A tryptophan on an exposed loop is the most distinctive residue of this site: broad, aromatic and greasy, with a glycine and then a lysine directly after it. It belongs to the DUF6957 domain-containing protein from an unclassified Alcanivorax, and the binder under study was a 75-residue miniprotein. The structures and the rankings alike were computed; no experiment stands behind any of them.

The target chain, which may be one domain of a longer protein, reads: MLPFIPIFDLQHFRSQFDLNGSAEEILFSNYEGKDVETVIAEAQSVSSKPPCIVGAWVIIDLDLDERQAAQLEANGINPTLLYSQFLIDDFRERWPLGSHVFSTPVTKDLGNGLIETGNTLYVLWGKGYRMRMTLDHAARIQDSV

The binder at the outset reads: MVRLEARFEDDGTVAVRVYDENGNYQEFRYDPDDPDDVAEFYRKLEELGVDEEYKSALEDLVNALARYARRRRRR

Predicted structure:
């Protein structure tokens, strides 16, 4: 018997991780009215990385002080991450349906809900959010995965 | 505050729990392939005062799973 899966709630998410920043609600229309094969084909036309379709997602922009920013810049690391409470389909078959996902740093934002990391093309399905938070807050979210 | 949880059953139905602030819940079940069942279920959520954000999030999840499960044919 499969477990019950929580439906994402922004207020609960903020409370769980003590987040106080603003959140931008985003709904990309790149998949509206299209079947999954069409969405995948379009994604693969602009990226050679294997797709990972996720829902209940949050784009995390790290709110860094000057020391932290310098450290990331020195290592070529973009201060943007992706979190998801619900993995829909991972073409690398790494994790099962409904897994939580915390990405490595974003390397390229292709627009229209397509975001690359080092090894993955994330397809942002449905409604999600973009938030700023400290590195410590992001680490707490990562540790919960 | 009202919270929702969902489970996809082996028979293709969706079970949804609507929690109140005390942790008590009501459980609903509907067939996502039956439009009348879907409409009735969402009317019940409206009557319970479930906000549009929760209803939208549930709809997105169910639609994503229905599309991928059916088209992929379980590999």
């Amino acid at each position: 018997m499969l477990p019950f899966i929580p439906i994402f709630d922004l207020q609960h998410f903020r409370s769980q991780f003590d987040l106080n920043g603003s959140a931008e609600e985003i709904l990309f229309s790149n998949y509206e009215g299209k079947d999954v094969e069409t969405v995948i084909a379009e994604a693969q036309s602009v990226s050679s990385k294997p797709p990972c379709i996720v829902g209940a997602w949050v784009i995390i922009d790290l709110d860094l002080d000057e020391r932290q920013a310098a450290q990331l810049e020195a290592n070529g690391i973009n201060p943007t991450l992706l979190y998801s409470q619900f993995l829909i389909d991972d073409f690398r078959e790494r994790w099962p349906l409904g897994s939580h996902v915390f990405s490595t740093p974003v390397t390229k934002d292709l627009g229209n809900g397509l975001i690359e990391t080092g090894n993955t093309l994330y397809v942002l399905w449905g409604k999600g959010y973009r938030m700023r938070m400290t590195l410590d807050h992001a680490a707490r979210i990562q540790d919960s995965v | 505050m009202v919270r929702l949880e969902a489970r996809f059953e082996d028979d293709g139905t969706v079970a949804v729990r609507v929690y109140d602030e005390n942790g008590n819940y009501q459980e609903f079940r509907y067939d996502p392939d039956d439009p009348d069942d879907v409409a009735e279920f969402y009317r019940k959520l409206e009557e319970l005062g479930v906000d549009e954000e929760y209803k939208s999030a549930l709809e997105d999840l169910v639609n994503a799973l229905a599309r991928y499960a059916r088209r992929r044919r379980r590999r």

The tryptophan is Trp125 of the target, followed by Gly126 and Lys127. The target's chain also opens with a notably hydrophobic stretch, from Met1 to Phe8. The binder folds as short strands followed by a long helix, its second, which ends in a run of arginines. The starting design had no binding arrangement that the prediction could settle on, so it offered no reliable contacts to reason from. Each variant below was built on the best design so far, called the baseline.

The first variant carried four mutations, all in the binder's second helix: E53S, L58G, L61I and R72L. Against the baseline, it was predicted to be weaker. Neither the old residues nor the new ones had a dependable placement on the target, so the contacts could not explain the result. In general terms, L58G removed a hydrophobic side chain and put a flexible residue into a helix, while E53S and R72L each erased a charge. The four changes came together and none could be singled out. The starting design remained the baseline.

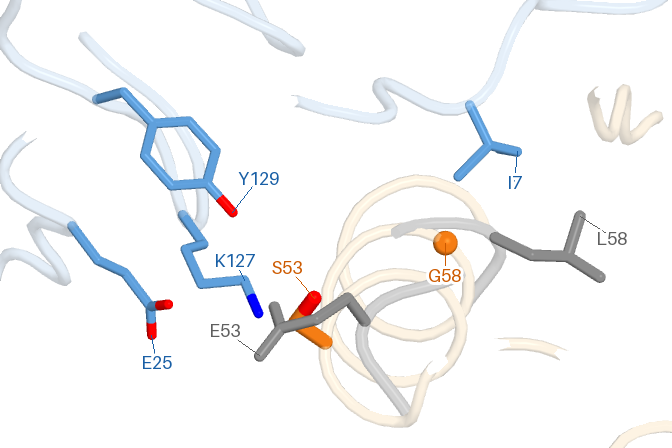
Close-up of E53S and L58G, with the old side chains in gray, the new ones in orange and the target's Ile7, Glu25, Lys127 and Tyr129 in blue. The close-ups each come from a single predicted structure, whose polar contacts are dashed; the description keeps to bonds found in a majority of the models.

The next variant carried one mutation, R67F, further along the same helix. If it had to be summed up in a word, the prediction's word would be better, and by a large margin. Arg67 had no trustworthy position before the change. Phe67 was modelled against the target's Val36 and Ile53, two aliphatic residues. A likely reason is that an uncharged aromatic ring suits such a greasy surface better than a charged arginine does. R67F was carried forward as the new baseline.

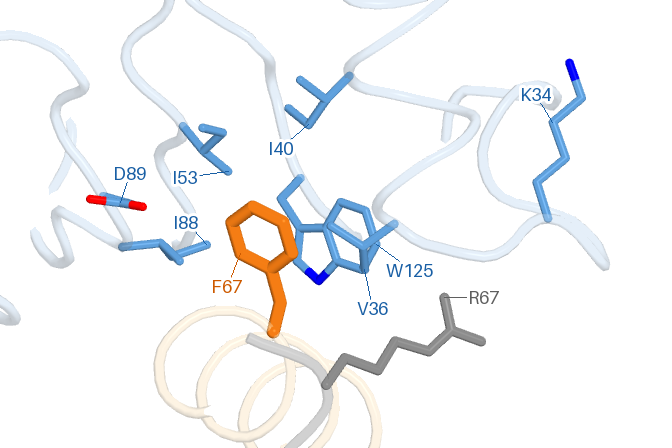
Close-up of R67F, with the target's Lys34, Val36, Ile40, Ile53, Ile88, Asp89 and Trp125.

D60W was tested next, alone, one helical stretch earlier. Introducing it into the binder was predicted to decrease affinity for the target greatly. In the baseline, the side chain of Asp60 hydrogen-bonded to the backbone of the target's Lys127. Trp60 gave that up and lay instead against Leu27, Tyr31, Trp125 and Gly126, while its own backbone hydrogen-bonded to Trp125. Elsewhere, the binder's Ala57, Leu61 and Tyr68 lost their packing on the target's Ile7, Ile5 and Leu2. The bulky ring probably cost more in those places than it earned locally. Asp60 was kept.

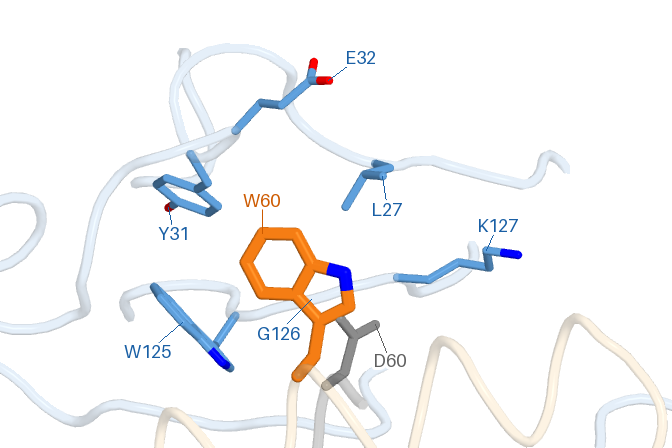
Close-up of D60W, with the target's Leu27, Tyr31, Glu32, Trp125, Gly126 and Lys127.

The following variant paired A6L, in the binder's first strand, with L61I in the helix. As long as both are included, the binder is expected to underperform the baseline by a wide margin. Residue 6 kept its backbone-to-backbone hydrogen bond with the target's Ile5, and Leu6 added packing on Ile7. Ile61 held on to Phe86 but lost Ile5, which Leu61 had also covered. Ala57 and Tyr68 lost their packing too, and Asp60 its hydrogen bond to Lys127. One plausible reading is that the larger side chain at position 6 disturbed the fit, though the pairing leaves that unproven. The baseline did not change.

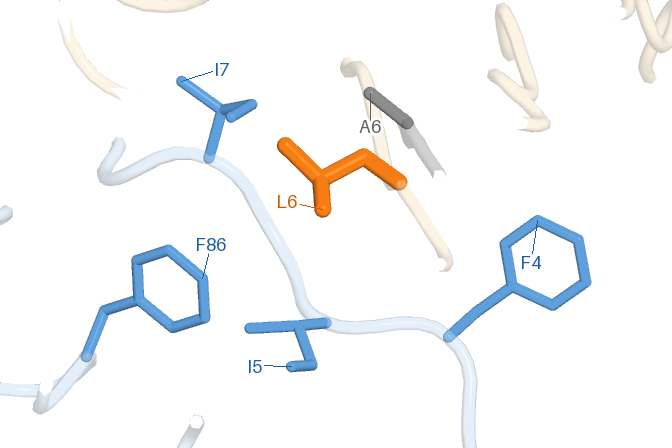
Close-up of A6L, with the target's Phe4, Ile5, Ile7 and Phe86.

L4W, in the first strand, came together with L61P, in the helix. Summary for the pair: a severe setback, according to the prediction. Leu4 had packed on the target's Ile7 and shared a backbone-to-backbone hydrogen bond with it, and Leu61 had packed on Ile5 and Phe86. With both residues changed, no dependable arrangement remained. Proline is a poor fit within a helix, so L61P may well have contributed, but the variant did not separate it from L4W. Neither mutation was retained.

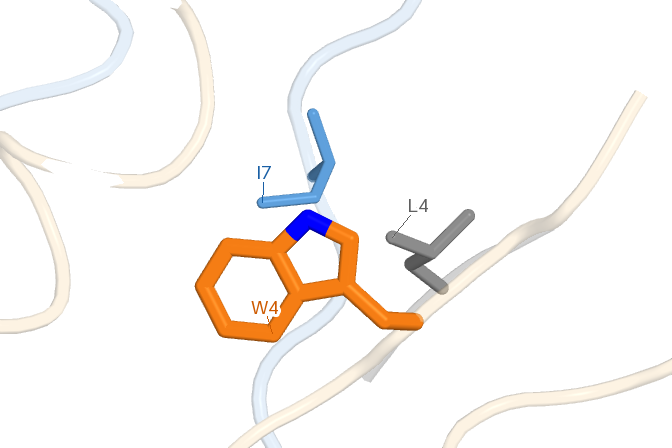
Close-up of L4W, with the target's Ile7.

Another pair followed, both in the helix: A64G and R70W. Judged against the baseline, they were predicted to confer far better binding to the target. Ala64 had packed on the target's Phe86 and Ile88; Gly64 made only light contact with these two and with Trp125. Arg70 had brushed against Val36, whereas Trp70 packed firmly on Val36 and Glu37. The unchanged Phe67 also gained packing on Trp125. The smaller residue at 64 and the aromatic one at 70 may have let the helix sit more favorably, but their shares in the gain cannot be divided. Both were carried forward.

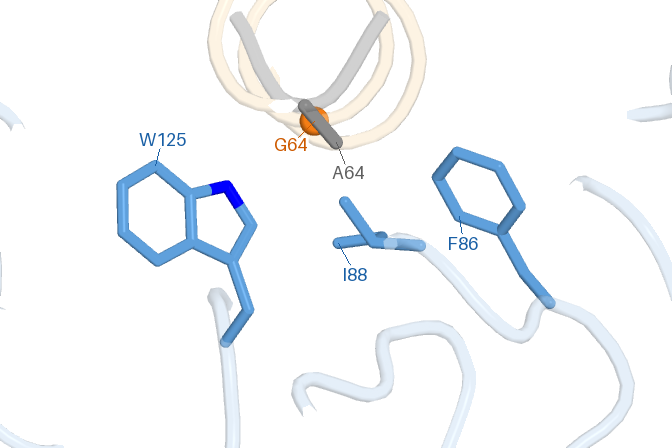
Close-up of A64G, with the target's Phe86, Ile88 and Trp125.

Four mutations came next: A6I and R7L in the first strand, R17Y in the second and D60E in the helix. This variant vs. the baseline: far weaker, by prediction. In the baseline, Ala6 paired through its backbone with the target's Ile5, Arg7 packed on Leu2 and Phe4, and Arg17 packed on Phe4. The side chain of Asp60 hydrogen-bonded to Tyr31 and to the backbone of Lys127. None of these contacts survived in a form that could be trusted. D60E kept the negative charge but lengthened the side chain, and its own effect stayed hidden among the four. The baseline stood.

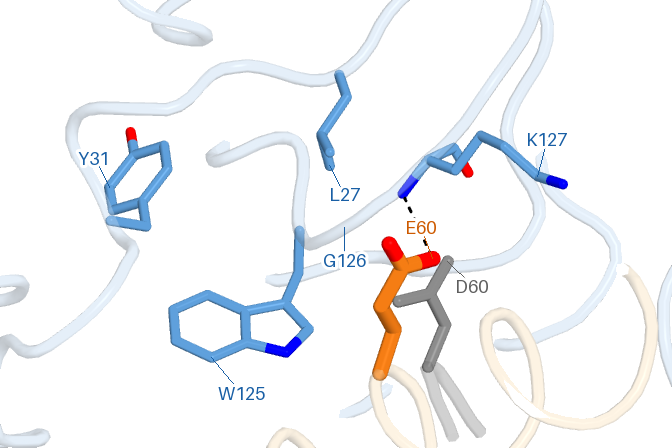
Close-up of D60E, with the target's Leu27, Tyr31, Trp125, Gly126 and Lys127.

L4E was then tried by itself in the first strand. If one word had to cover it, the prediction would choose worse, and emphatically so. Glu4 kept both the backbone-to-backbone hydrogen bond with the target's Ile7 and the packing on it. The losses appeared elsewhere: Glu53 gave up its salt bridge with Lys127, and Tyr54 its packing on Asp9. Placing a negative charge where a leucine had met an isoleucine is the likeliest cause. Leu4 stayed.

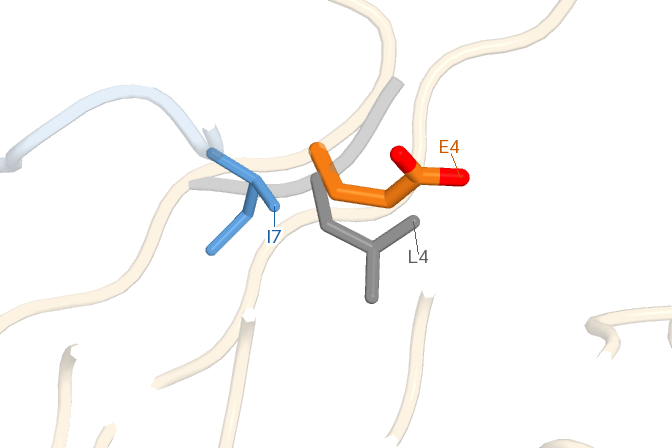
Close-up of L4E, with the target's Ile7.

The next variant combined F8L, in the first strand, with L61T, F67I and R72Y in the helix. Introducing all four was predicted to increase the binder's affinity for the target. Leu8, like Phe8, only grazed the target's Leu2, and Thr61 kept the contacts of Leu61 with Ile5, Ile7 and Phe86. Ile67 still packed on Val36, Ile88 and Trp125 but dropped Val39, Ile40 and Ile53. Tyr72 lost the salt bridge that Arg72 had made with Asp89. New packing appeared between Arg3 and His12, Leu65 and Ile5, and Arg71 and Ile40. These mixed exchanges do not clearly account for the gain, and no single mutation could be credited. All four entered the baseline.

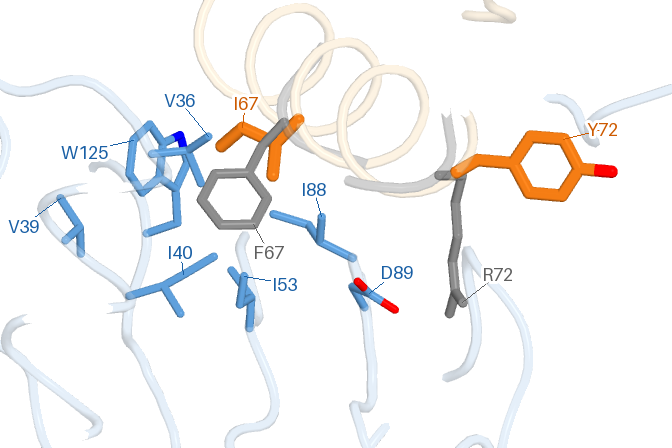
Close-up of F67I and R72Y, with the target's Val36, Val39, Ile40, Ile53, Ile88, Asp89 and Trp125.

E5A, in the first strand, was joined with A57N, in the helix. As long as the two are included, the binder is expected to track the baseline closely. Glu5 had packed on the target's Phe4, Ile5 and Pro6; Ala5 kept only Phe4. Ala57 had made slight contact with Ile7 and Phe8, while the side chain of Asn57 hydrogen-bonded to the backbone of Phe8 and to Lys127 and Tyr129. The new polar contacts may have offset the lost packing. The baseline was left as it was.

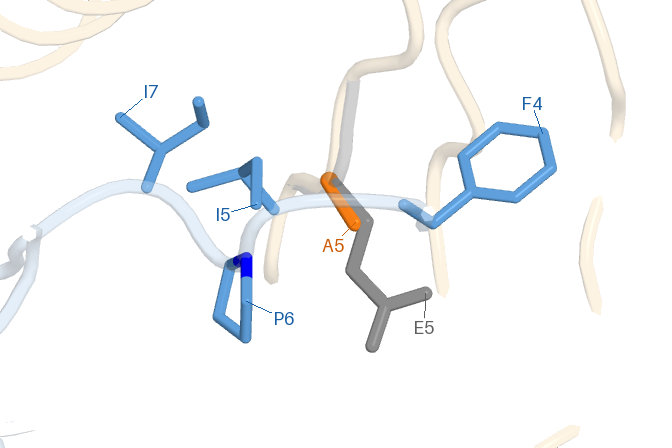
Close-up of E5A, with the target's Phe4, Ile5, Pro6 and Ile7.

L8M, in the first strand, was tested alongside G64A, I67V and R71N in the helix. Summary for this foursome: a large setback, as modelled. Met8 touched Leu2 as lightly as Leu8 had. Ala64 packed more fully on the target's Phe86 and Ile88, yet Val67 lost Ile88. Arg71 had packed on Ile40, Asp89 and Phe91 and formed a salt bridge with Asp89; Asn71 merely grazed Val36 and Asp89. The loss of a positive charge beside an acidic residue is a reasonable suspect, but the variant did not isolate it. None of the four was adopted.

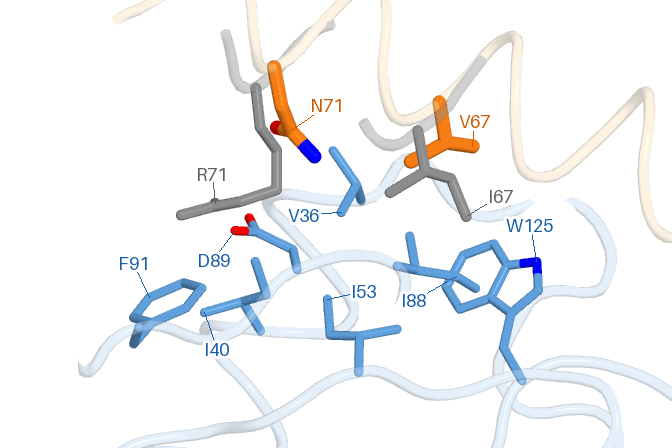
Close-up of R71N and I67V, with the target's Val36, Ile40, Ile53, Ile88, Asp89, Phe91 and Trp125.

T61Y was a single mutation in the middle of the helix. Judged against the baseline, it was predicted to confer diminished binding to the target. Oddly, Tyr61 touched more than Thr61 had: it kept Ile5, Ile7 and Phe86, added Pro6, Phe8 and Ala56, and its side chain hydrogen-bonded to the backbone of Pro6 and Phe8. The one listed loss was the packing of Leu65 on Ile5. The contacts do not explain the result, although the sheer size of tyrosine may have strained the fit. Thr61 was kept.

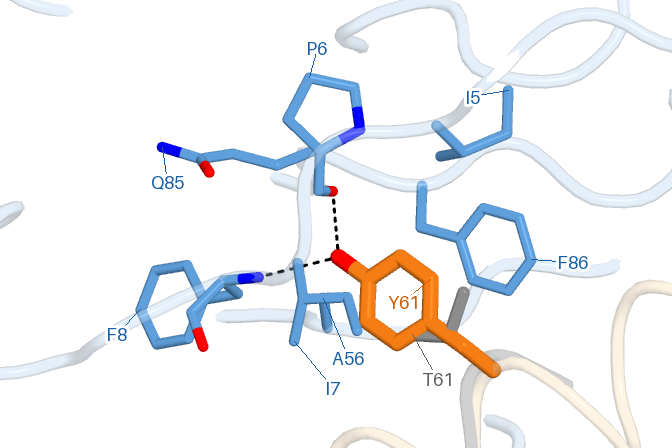
Close-up of T61Y, with the target's Ile5, Pro6, Ile7, Phe8, Ala56, Gln85 and Phe86.

R3K, in the first strand, was paired with A57I, in the helix. The pair vs. the baseline: equivalent, by prediction. Arg3 had hydrogen-bonded to the target's His12 and packed on it, while Lys3 only skimmed it. Ile57 packed on Ile7, Phe8 and Lys127, where Ala57 had made slight contact with the first two. Extra hydrophobic surface at 57 may have made up for the weaker hold on His12. The baseline kept Arg3 and Ala57.

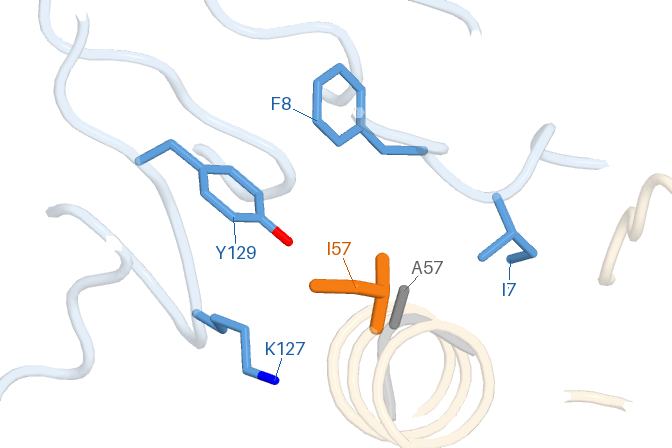
Close-up of A57I, with the target's Ile7, Phe8, Lys127 and Tyr129.

A57N then appeared without a partner. In a word, the prediction called it neutral. The side chain of Asn57 again hydrogen-bonded to the backbone of the target's Phe8 and to Lys127 and Tyr129, while Asp60 lost its packing on Gly126. The added polar contacts brought no predicted advantage, perhaps because of that loss nearby. Ala57 remained.

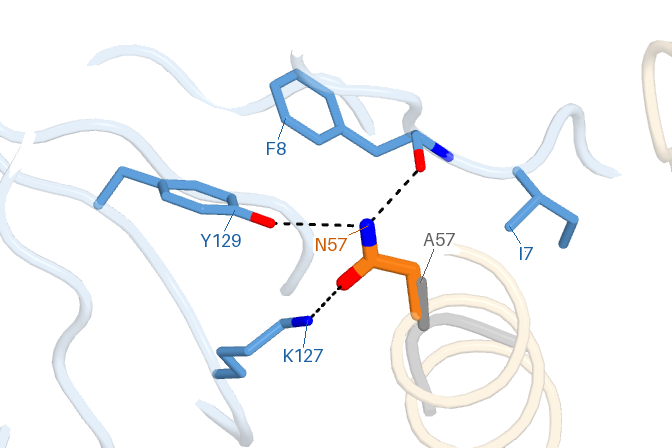
Close-up of A57N, with the target's Ile7, Phe8, Lys127 and Tyr129.

E5A returned, this time with A15V in the second strand. Introducing the two was predicted to leave the binder's affinity for the target about the same. Ala5 once more kept Phe4 and gave up Ile5 and Pro6, and Val15 packed on Phe4 just as Ala15 had. The contacts lost at position 5 were apparently not critical. The baseline was unchanged.

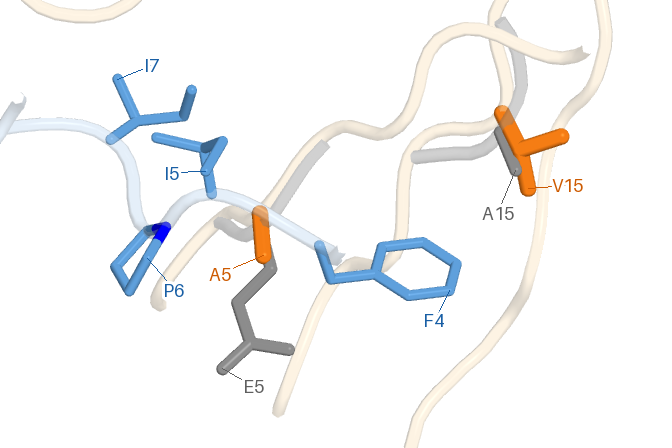
Close-up of E5A and A15V, with the target's Phe4, Ile5, Pro6 and Ile7.

The next variant joined L4Q and A6G, in the first strand, with Y54Q and I67V, in the helix. With all four included, the binder is expected to underperform the baseline. Gln4 and Gly6 preserved the backbone pairing with the target's Ile7 and Ile5, and Val67 preserved all of Ile67's packing. Gln54, however, only skimmed Ile7 and Asp9, where Tyr54 had packed. Arg3, Glu5 and Arg71 also lost packing on His12, Pro6 and Asp89. Exchanging leucine for a polar residue opposite Ile7 may have hurt, but the cause remained shared among the four. The baseline held.

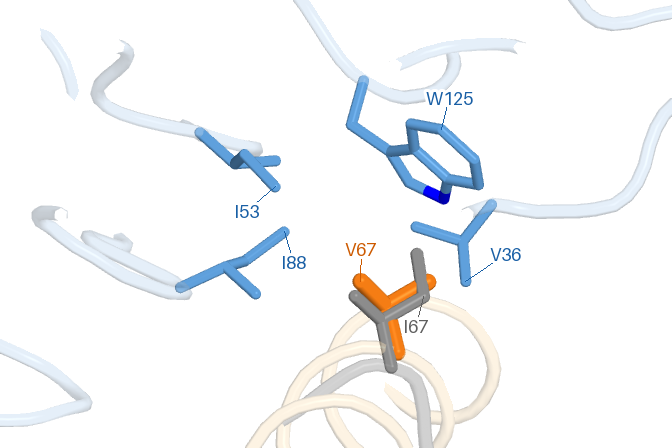
Close-up of I67V, with the target's Val36, Ile53, Ile88 and Trp125.

I67V was next examined alone. Summary for this mutation: a neutral change, as predicted. Val67 packed on the target's Val36, Ile88 and Trp125, exactly as Ile67 had, though Arg71 lost its packing on Asp89. The two side chains are both aliphatic and similar in size, which probably explains the match. It also makes I67V an unlikely sole cause of the two earlier losses in which it took part. Ile67 stayed in the baseline.

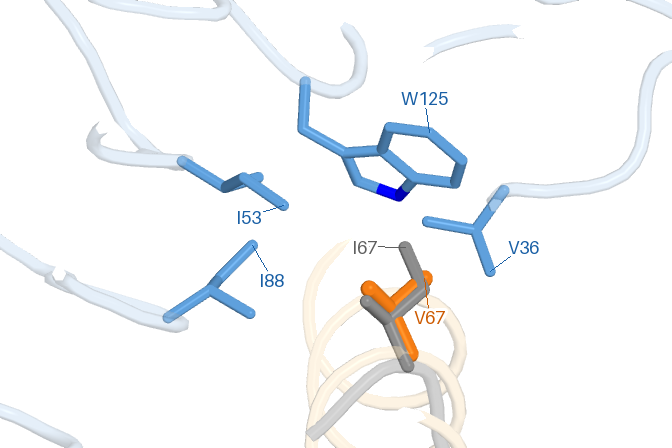
Close-up of I67V as a single mutation, with the target's Val36, Ile53, Ile88 and Trp125.

Four mutations followed: E5P in the first strand, A15V in the second, E27V in the third and L65V in the helix. Judged against the baseline, they were predicted to confer far poorer binding to the target. Glu5 had packed on the target's Phe4, Ile5 and Pro6, Ala15 on Phe4, and Leu65 on Ile5, Phe86 and Leu97, with Glu27 lightly touching Phe4. No reliable arrangement survived. Proline can disrupt a strand, so E5P is a fair suspect, but it was not tested alone. The baseline stayed in place.

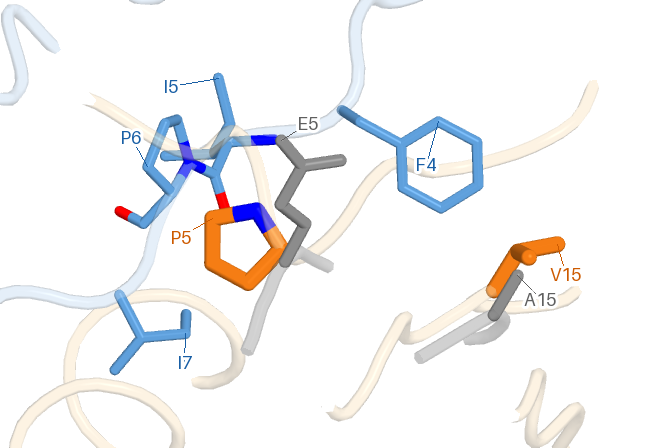
Close-up of E5P and A15V, with the variant laid onto the earlier design's pose and the target's Phe4, Ile5, Pro6 and Ile7 shown.

Y54L was a single mutation near the start of the helix. Y54L vs. the baseline: equivalent, by prediction. Tyr54 had packed on the target's Ile7 and Asp9; Leu54 kept Asp9 and lost Ile7. The aromatic ring was evidently not essential to the predicted interface. Tyr54 was retained.

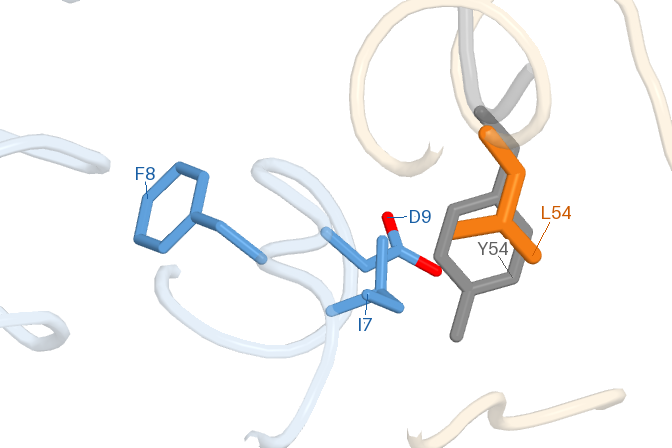
Close-up of Y54L, with the target's Ile7, Phe8 and Asp9.

The overall best was therefore the design that joined R67F, A64G and R70W with F8L, L61T, F67I and R72Y, leaving isoleucine at 67. It ranked far above the starting design, with a confidently predicted interface. Its sequence reads: MVRLEARLEDDGTVAVRVYDENGNYQEFRYDPDDPDDVAEFYRKLEELGVDEEYKSALEDTVNGLAIYAWRYRRR

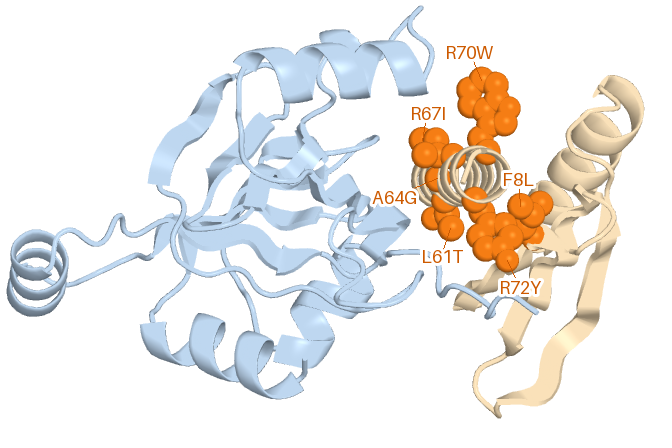
The whole final complex, with the target in pale blue, the binder in pale orange and the side chains that differ from the start as orange spheres.

The predictions favor a binder that meets this target with two elements. The first strand lies along the target's opening stretch, where Leu4 and Ala6 pair through their backbones with Ile7 and Ile5. Position 4 wants a hydrophobic side chain: glutamate alone was strongly disfavored, and tryptophan and glutamine appeared only in losing combinations. Alanine is the safe choice at position 6, since leucine, isoleucine and glycine all arrived in losing company, though none was tested alone.

The helix supplies the rest. Position 67 needs an uncharged, hydrophobic side chain against Val36, Ile88 and Trp125; isoleucine and valine were interchangeable, and arginine was far worse than phenylalanine. Asp60 should stay, because its side chain reaches the backbone of Lys127 and tryptophan there was heavily penalized. Threonine served at 61, where tyrosine was too costly. Gly64 and Trp70 belong to a favored combination, with their separate merits unresolved. Arg71 and Arg74 offer positive charge to Asp89 and Glu37, which is sensible chemistry, although the loss of Arg71 was seen only among other changes.

Positions 5, 54 and 57 were more forgiving: alanine at 5, leucine at 54 and asparagine at 57 made little predicted difference. What to avoid is a negative charge facing Ile7, bulk at 60 or 61 and, more tentatively, proline within the strand or helix. Added contacts alone are a poor guide, as D60W and T61Y both showed.